# Shaping a nanobody interface against a DUF721 protein

The target is a DUF721 domain-containing protein from Actinomycetota, possibly one domain of a longer chain.

Target sequence: MTPWQPDPPPDPGPRRLDESLDRLARGIGGPSATALGGVFTRWAEVVGEQVAAHATPLSLASGKLVVSVDHPTWATELRYLQSVVLGRLDEAVGQGVVRSLEVRVRPR

Starting nanobody: QVQLQESGGGLVQAGSSLRLACAATGSVSSIRSTGWYRQAPGKQRGMVAIIYRFGLTDYADSVKGRFTISRDNAKNTVYLQMNSLKPEDTATYYCHATAPKDPDNPEDQPKYWGQGTQVTVSS

Folding the sequences together gives this model.
């Protein structure tokens, strides 16, 4: 008689996008994915905790970092901070890897 | 209009600490950054530390680890804590603020300066 085994508990699912992107970046290991992983990991250090709560890096290609914000006020703040943020990104992921920011407003 | 009033400068021995304060009055809700610049005789005025509206800070390399900028929003006052002072830190220290009027044009923003406060560090 085969002993009964309970089903494993349900997987809660990947509800956090930042965790999924982080796992993907580690698995790929390419230069752009590595750079985006570094940006994501150090994002609050780069933009500050309050801005990081409202702004999320989405992609990095051809030196352009695309960032999503949840309100136009934060797009304005990132424009104001742009030179400081780019300088900190040079330290975080390498000189000249990020050369510009593109900010997109995501409706809530 | 923003007005800035510095205080806390003085003459101290090397290794000592000082705390500068910059009190802001007027249209303080429009301020986007407040900071400190310094100028020694025969040198250009240079950035020391800046604090931005939402808490990000920036420091000159020569002061990192020794100076700390902070803000008390209730008093509209920005502080510069200067530790481990060196004779090379001797300068007039100026409070500086920016207050953009148009959020879509951050390069076109009024700038405000305090009168300056002298910090002299003797060896």

The site is mostly helical, spanning target Val46 to Val51 and parts of Thr73 to Arg88. Initially, the binder's CDR1 meets target Glu77 and Tyr80, CDR2 covers a largely hydrophobic patch, and CDR3 lies against target Thr76, Arg79 and Tyr80. Numbering is sequential along each chain, not by an antibody scheme.

All structures and rankings here are computed, and no affinity is measured. Each candidate is compared with the parent sequence, the best design so far.

## 1. R32S and L56G

With R32S and L56G, the candidate ranks far worse, and no reliable pose emerges. In the parent sequence, binder Arg32 forms a salt bridge with target Glu77 and lies against Tyr80, while binder Leu56 contacts target Val47 and Arg88. Either truncation could be responsible.

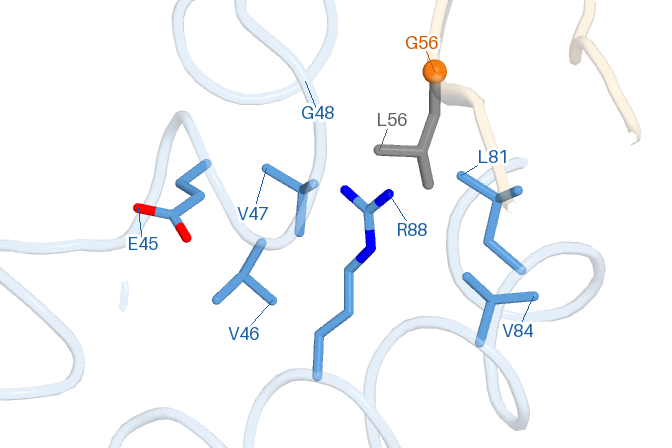
L56G overlaid on the parent pose near target Val47 and Arg88, with the old side chain gray, the new orange and target residues blue. Throughout, dashed lines are the polar contacts of just the one model drawn; a bond that most other predictions lack is treated as absent in the text.

## 2. V28I, R32Q and R53L

Combining V28I, R32Q and R53L makes predicted binding much weaker, with no dependable pose. Binder Val28 has no steady contact to lose, but both replaced arginines reach target Glu77, Arg53 only marginally. The three effects cannot be separated here.

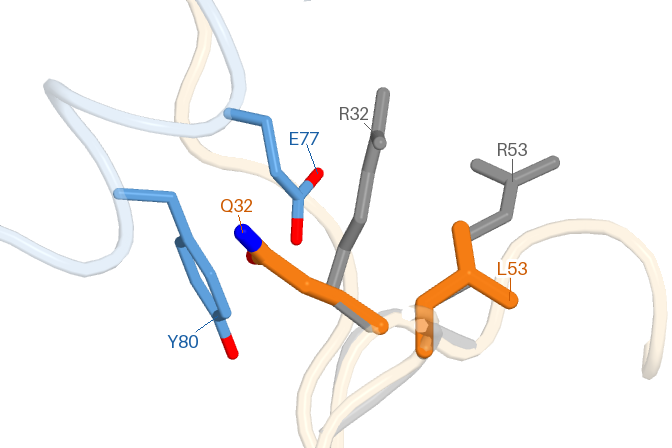
R32Q and R53L overlaid on the parent pose near target Glu77 and Tyr80.

## 3. R32K and Q109Y

R32K with Q109Y ranks about the same, so the parent sequence stays. Binder Lys32 preserves the salt bridge to target Glu77. In CDR3, Tyr109 rests on target Tyr80, which glutamine only grazes, but the pose shifts and binder Pro100 loses that ring, perhaps cancelling any gain.

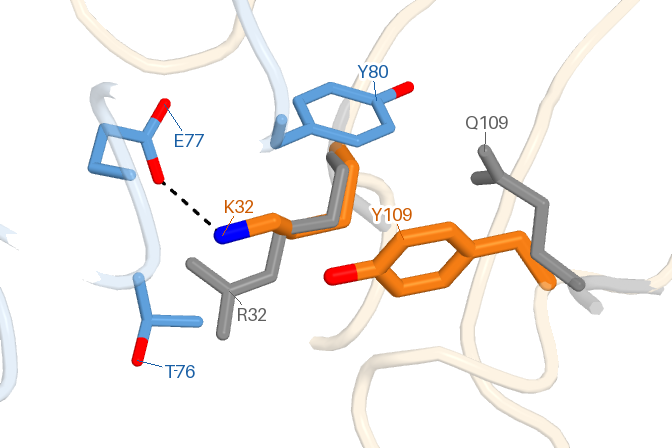
R32K and Q109Y with target Thr76, Glu77 and Tyr80.

## 4. Y52F and L56M

The Y52F, L56M candidate is inferior by the score, and its pose is uncertain. Binder Tyr52, which covers target Leu81 and Val84, loses its hydroxyl, and position 56 becomes longer and more flexible. Retaining hydrophobic character is not enough in this pair.

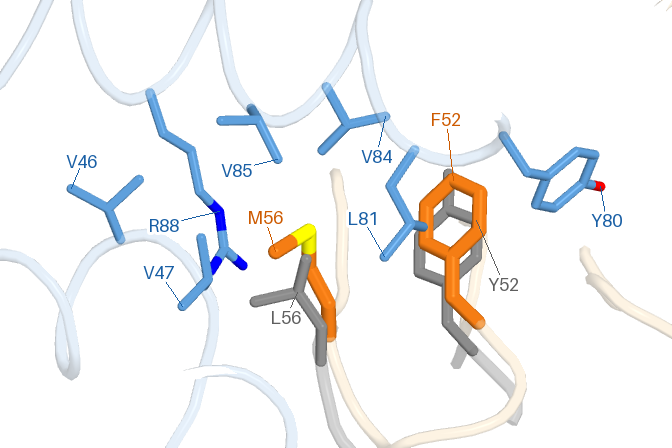
Y52F and L56M near target Val47, Leu81, Val84 and Arg88.

## 5. L56V

L56V alone ranks worse and gives no trustworthy pose. Valine is shorter and branches nearer the backbone, so it may fill the space by target Val47 and Arg88 poorly. A need for leucine's shape would also fit the glycine and methionine candidates.

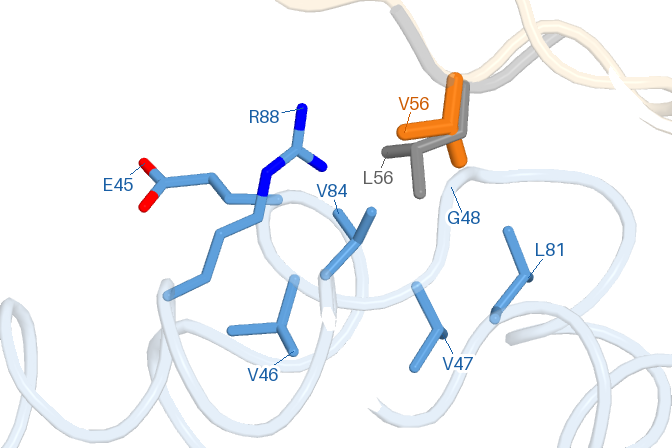
L56V near target Val47 and Arg88.

## 6. D58E and P106V

D58E with P106V ranks better and becomes the parent sequence. Binder Asp58 only brushes target Arg88, whereas the longer Glu58 settles against target Val84. In CDR3, Val106 keeps proline's contact with target Arg79 but not Tyr80. The pose also shifts, and neither mutation can claim the gain alone.

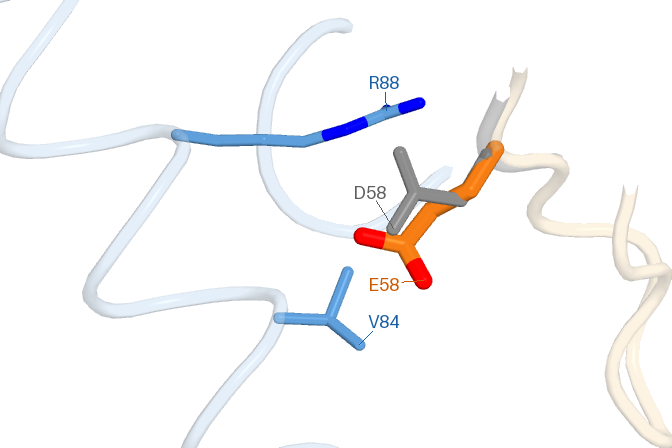
D58E with target Val84 and Arg88.

## 7. Y52L and E58P

For Y52L with E58P, predicted binding is much weaker and the placement unresolved. The binder gives up an aromatic ring that now spans target Tyr80, Leu81 and Val84. Proline also removes Glu58's reach toward target Val84 and may distort the binder's backbone.

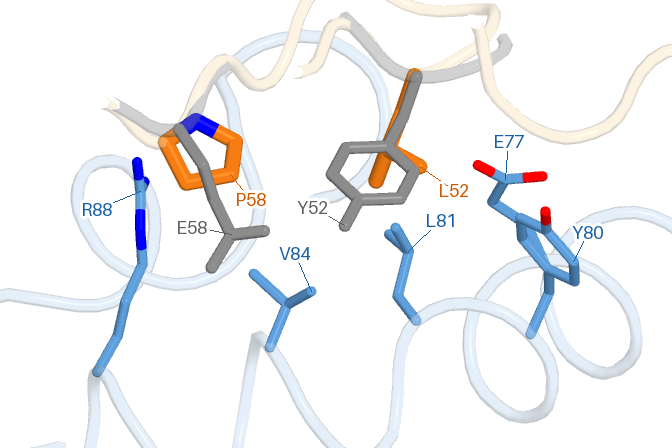
Y52L and E58P overlaid on the parent pose near target Tyr80, Leu81 and Val84.

## 8. S33G, P100Y and V106N

Together, S33G, P100Y and V106N rank far worse, without a credible pose. Glycine removes binder Ser33's hydrogen bond to target Tyr80, and polar asparagine replaces the valine against target Arg79. Tyrosine adds bulk where binder Pro100 has no stable contact. Any of these could contribute.

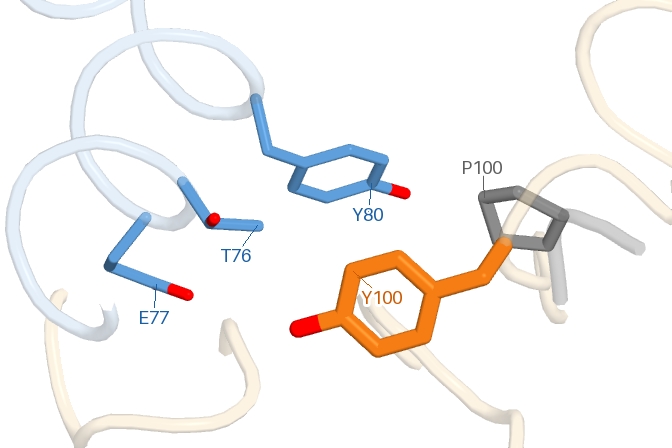
P100Y overlaid on the parent pose near target Thr76, Glu77 and Tyr80.

## 9. S33V and E58N

S33V plus E58N is inferior by the score. Binder Val33 and Asn58 still touch target Tyr80 and Val84, respectively, but Tyr80 loses its hydrogen bonds from binder positions 33 and 98. A new backbone hydrogen bond between binder Pro103 and target Thr76 apparently fails to compensate.

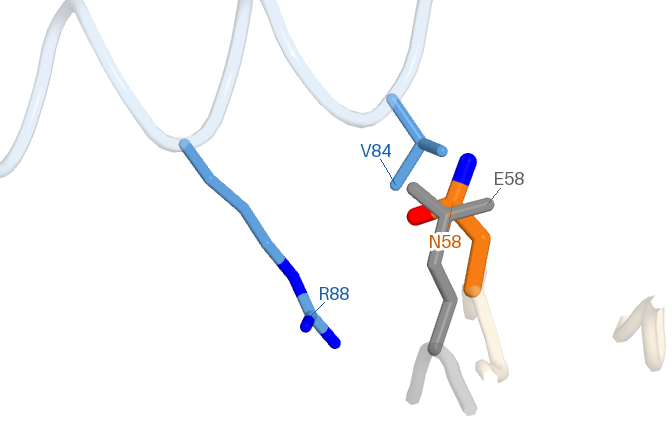
E58N with target Val84 and Arg88.

## 10. R53N and F54S

The candidate carrying R53N and F54S ranks far worse, and its pose is unreliable. Serine cannot replace binder Phe54's broad contact with target Gln50, Trp74 and Glu77. However, the charge at binder position 53 disappears too, so the ring's role is not isolated.

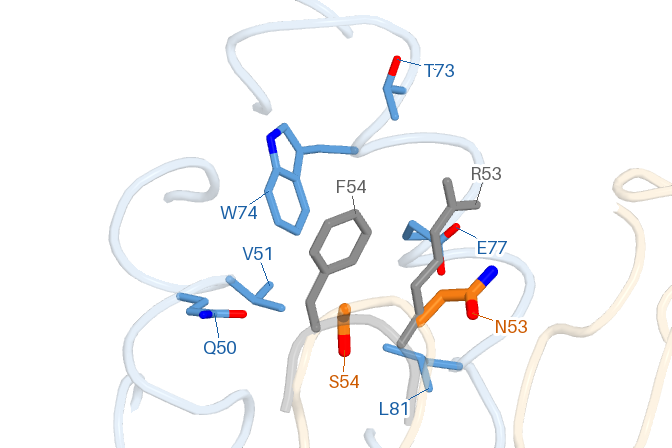
R53N and F54S near target Gln50, Trp74 and Glu77.

## 11. R32Q

R32Q alone is superior by the score and is carried forward. The salt bridge to target Glu77 becomes a hydrogen bond, so a charge is evidently unnecessary here. Binder Phe54 gains target Thr73, although target Tyr80 loses Tyr52's contact and the hydrogen bonds from binder Ser33 and Thr98. These mixed changes do not clearly explain the gain.

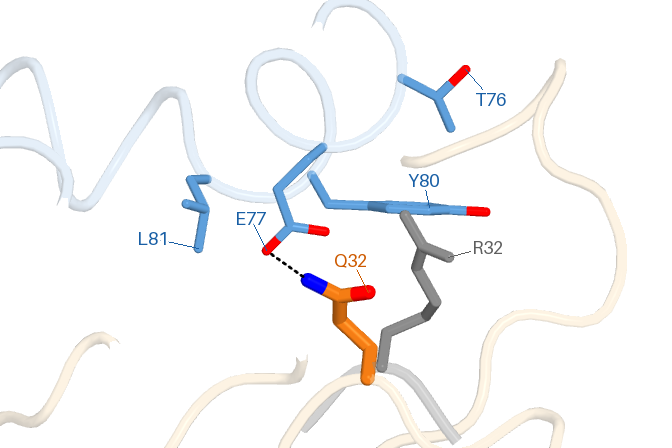
R32Q with target Glu77 and Tyr80.

## 12. R53L

With R53L, predicted binding is much weaker, and no convincing pose remains. Binder Arg53 only skims target Glu77 and Tyr80, so direct contacts explain little. It may supply favorable charge near the glutamate or support CDR2's shape. This mutation could account for candidate 2.

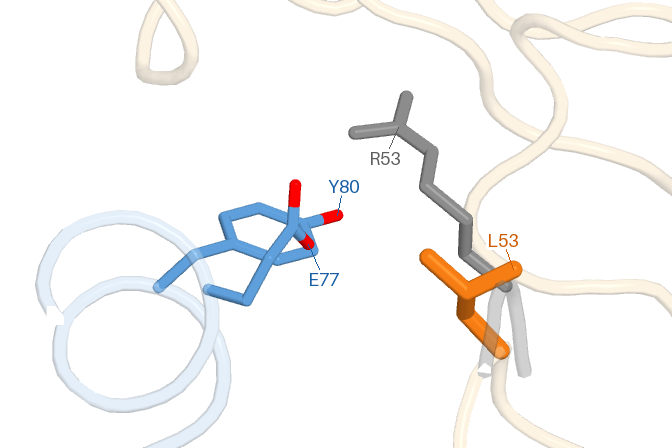
R53L near target Glu77 and Tyr80.

## 13. T98E

T98E ranks better, giving a new parent sequence. Where binder Thr98 lacks a steady contact, the longer glutamate hydrogen-bonds to target Tyr80. Binder Ser33 regains its hydrogen bond and, with Tyr52, lies against that ring, while Gln32 loses its bond to target Glu77. Better anchoring of Tyr80 plausibly outweighs the loss.

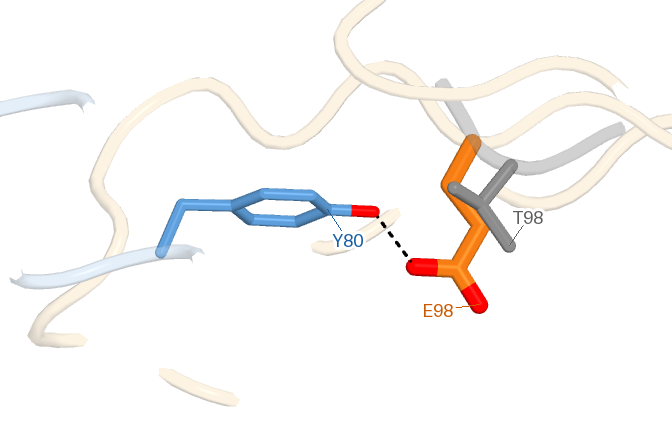
T98E with target Tyr80.

## 14. N105D

N105D leaves the score essentially unchanged and is not kept. Neither residue at this CDR3 position steadily contacts the target, so the added charge has no evident partner. Binder Pro100's contact with target Tyr80 lapses without apparent cost.

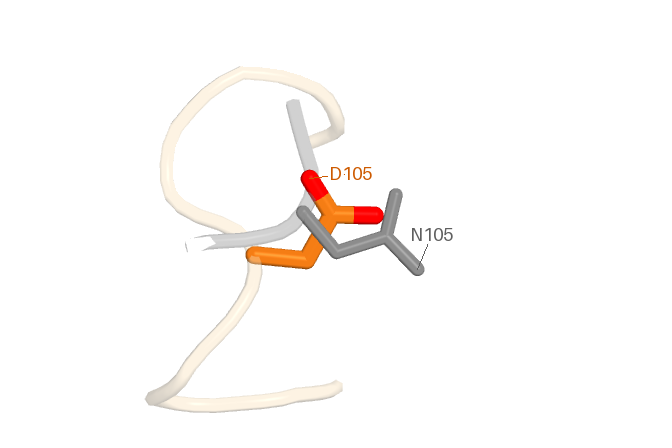
N105D, with no target residue close enough to draw.

## 15. R53L

R53L, now in the Glu98 background, ranks far worse and leaves the pose undefined. Binder Arg53 still makes only glancing contact with target Glu77, yet the stronger hold on target Tyr80 does not make it dispensable.

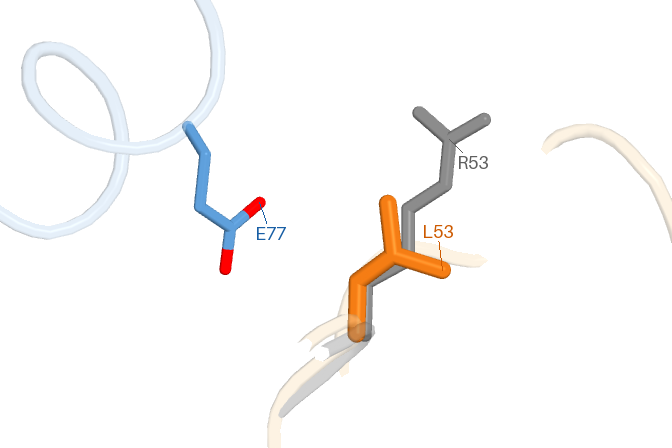
R53L overlaid on the parent pose near target Glu77.

## 16. R53I and F54P

R53I with F54P is far inferior by the score, with no reliable placement. The binder loses both the arginine near target Glu77 and the ring against target Gln50, Thr73, Trp74 and Glu77. Proline may also strain CDR2.

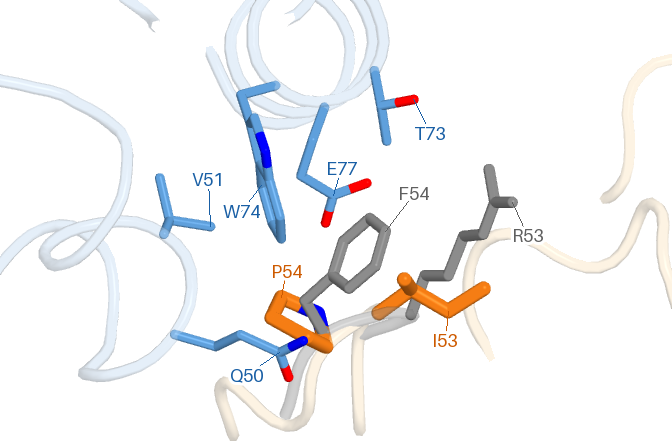
R53I and F54P overlaid on the parent pose near target Gln50, Thr73, Trp74 and Glu77.

## 17. V28I and P110I

V28I and P110I make predicted binding stronger, and both are kept. In CDR1, the larger Ile28 reaches target Thr2, outside the main site. Binder position 110 has no steady contact before or after, and Pro100 loses target Tyr80. The gain could reflect the new contact or altered CDR3 flexibility.

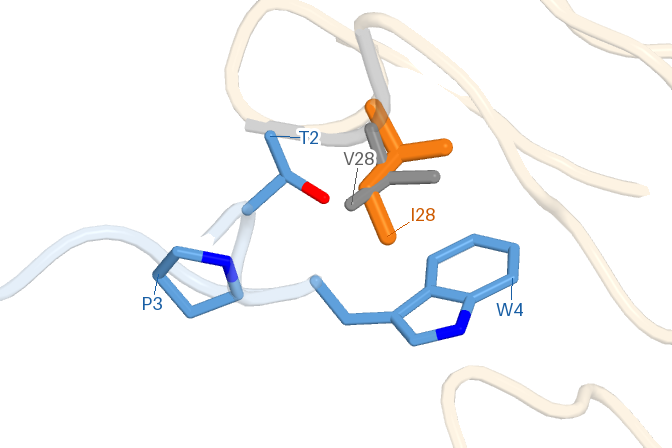
V28I near target Thr2, Pro3 and Trp4, with the old binder overlaid on the new pose.

## 18. P100L, K101L and Q109R

The P100L, K101L, Q109R candidate ranks better, and all three mutations are retained. Unlike proline, binder Leu100 rests on target Tyr80. Binder Arg109 keeps glutamine's contact with that residue and adds a hydrogen bond to its backbone. Position 101 remains without a steady partner, while binder Pro103 gains packing and a backbone hydrogen bond with target Thr76. The credit is shared.

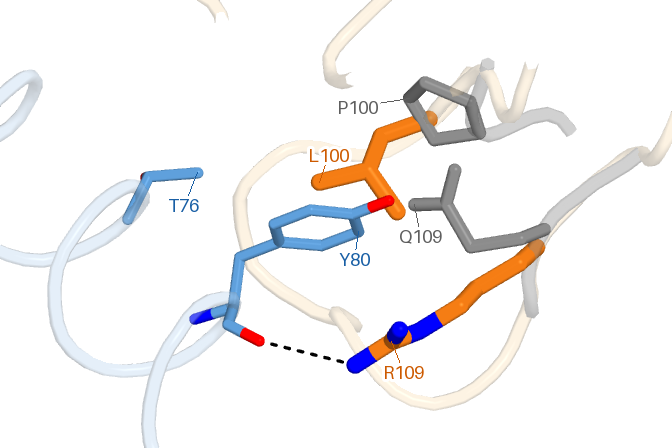
P100L and Q109R with target Thr76 and Tyr80.

## What the predictions favor

Candidate 18 is the best overall, ranking far better than the start, with a confidently predicted interface.

Final sequence: QVQLQESGGGLVQAGSSLRLACAATGSISSIQSTGWYRQAPGKQRGMVAIIYRFGLTEYADSVKGRFTISRDNAKNTVYLQMNSLKPEDTATYYCHAEALLDPDNVEDRIKYWGQGTQVTVSS

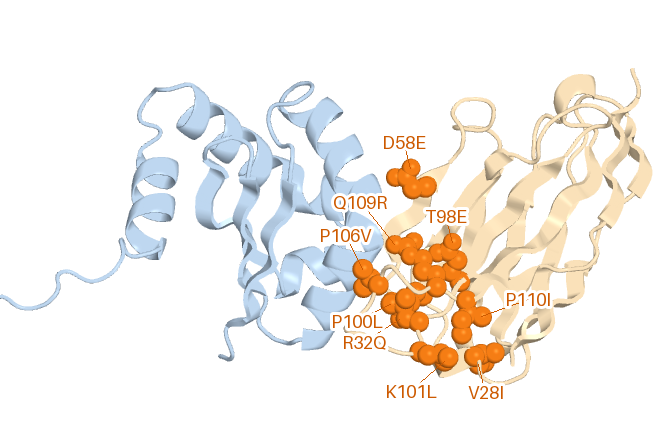
The final complex, with the target pale blue, the binder pale orange and side chains changed from the start as orange spheres.

The predictions favor surrounding target Tyr80 with hydrogen-bonding and packing partners. Binder Ser33 and Glu98 bond to it, Arg109 reaches its backbone, and Gln32, Tyr52, Leu100 and Val106 lie against it. Neutral glutamine is preferred to arginine at binder position 32. Nearby, binder Pro103 and Val106 hold target Thr76 and Arg79.

CDR2 supplies the other anchor, where the models favor aromatic rings at 52, over target Leu81 and Val84, and at 54, against target Trp74 and its neighbors, though neither is tested alone. Binder Leu56 fits among target Val47, Leu81 and Arg88. That arginine also hydrogen-bonds to binder Thr57's backbone and, in the final model, forms a salt bridge with Glu58.

The changes to avoid are shortening binder Leu56, stripping the CDR2 rings and, above all, replacing Arg53, whose importance in the predictions far exceeds its visible contact.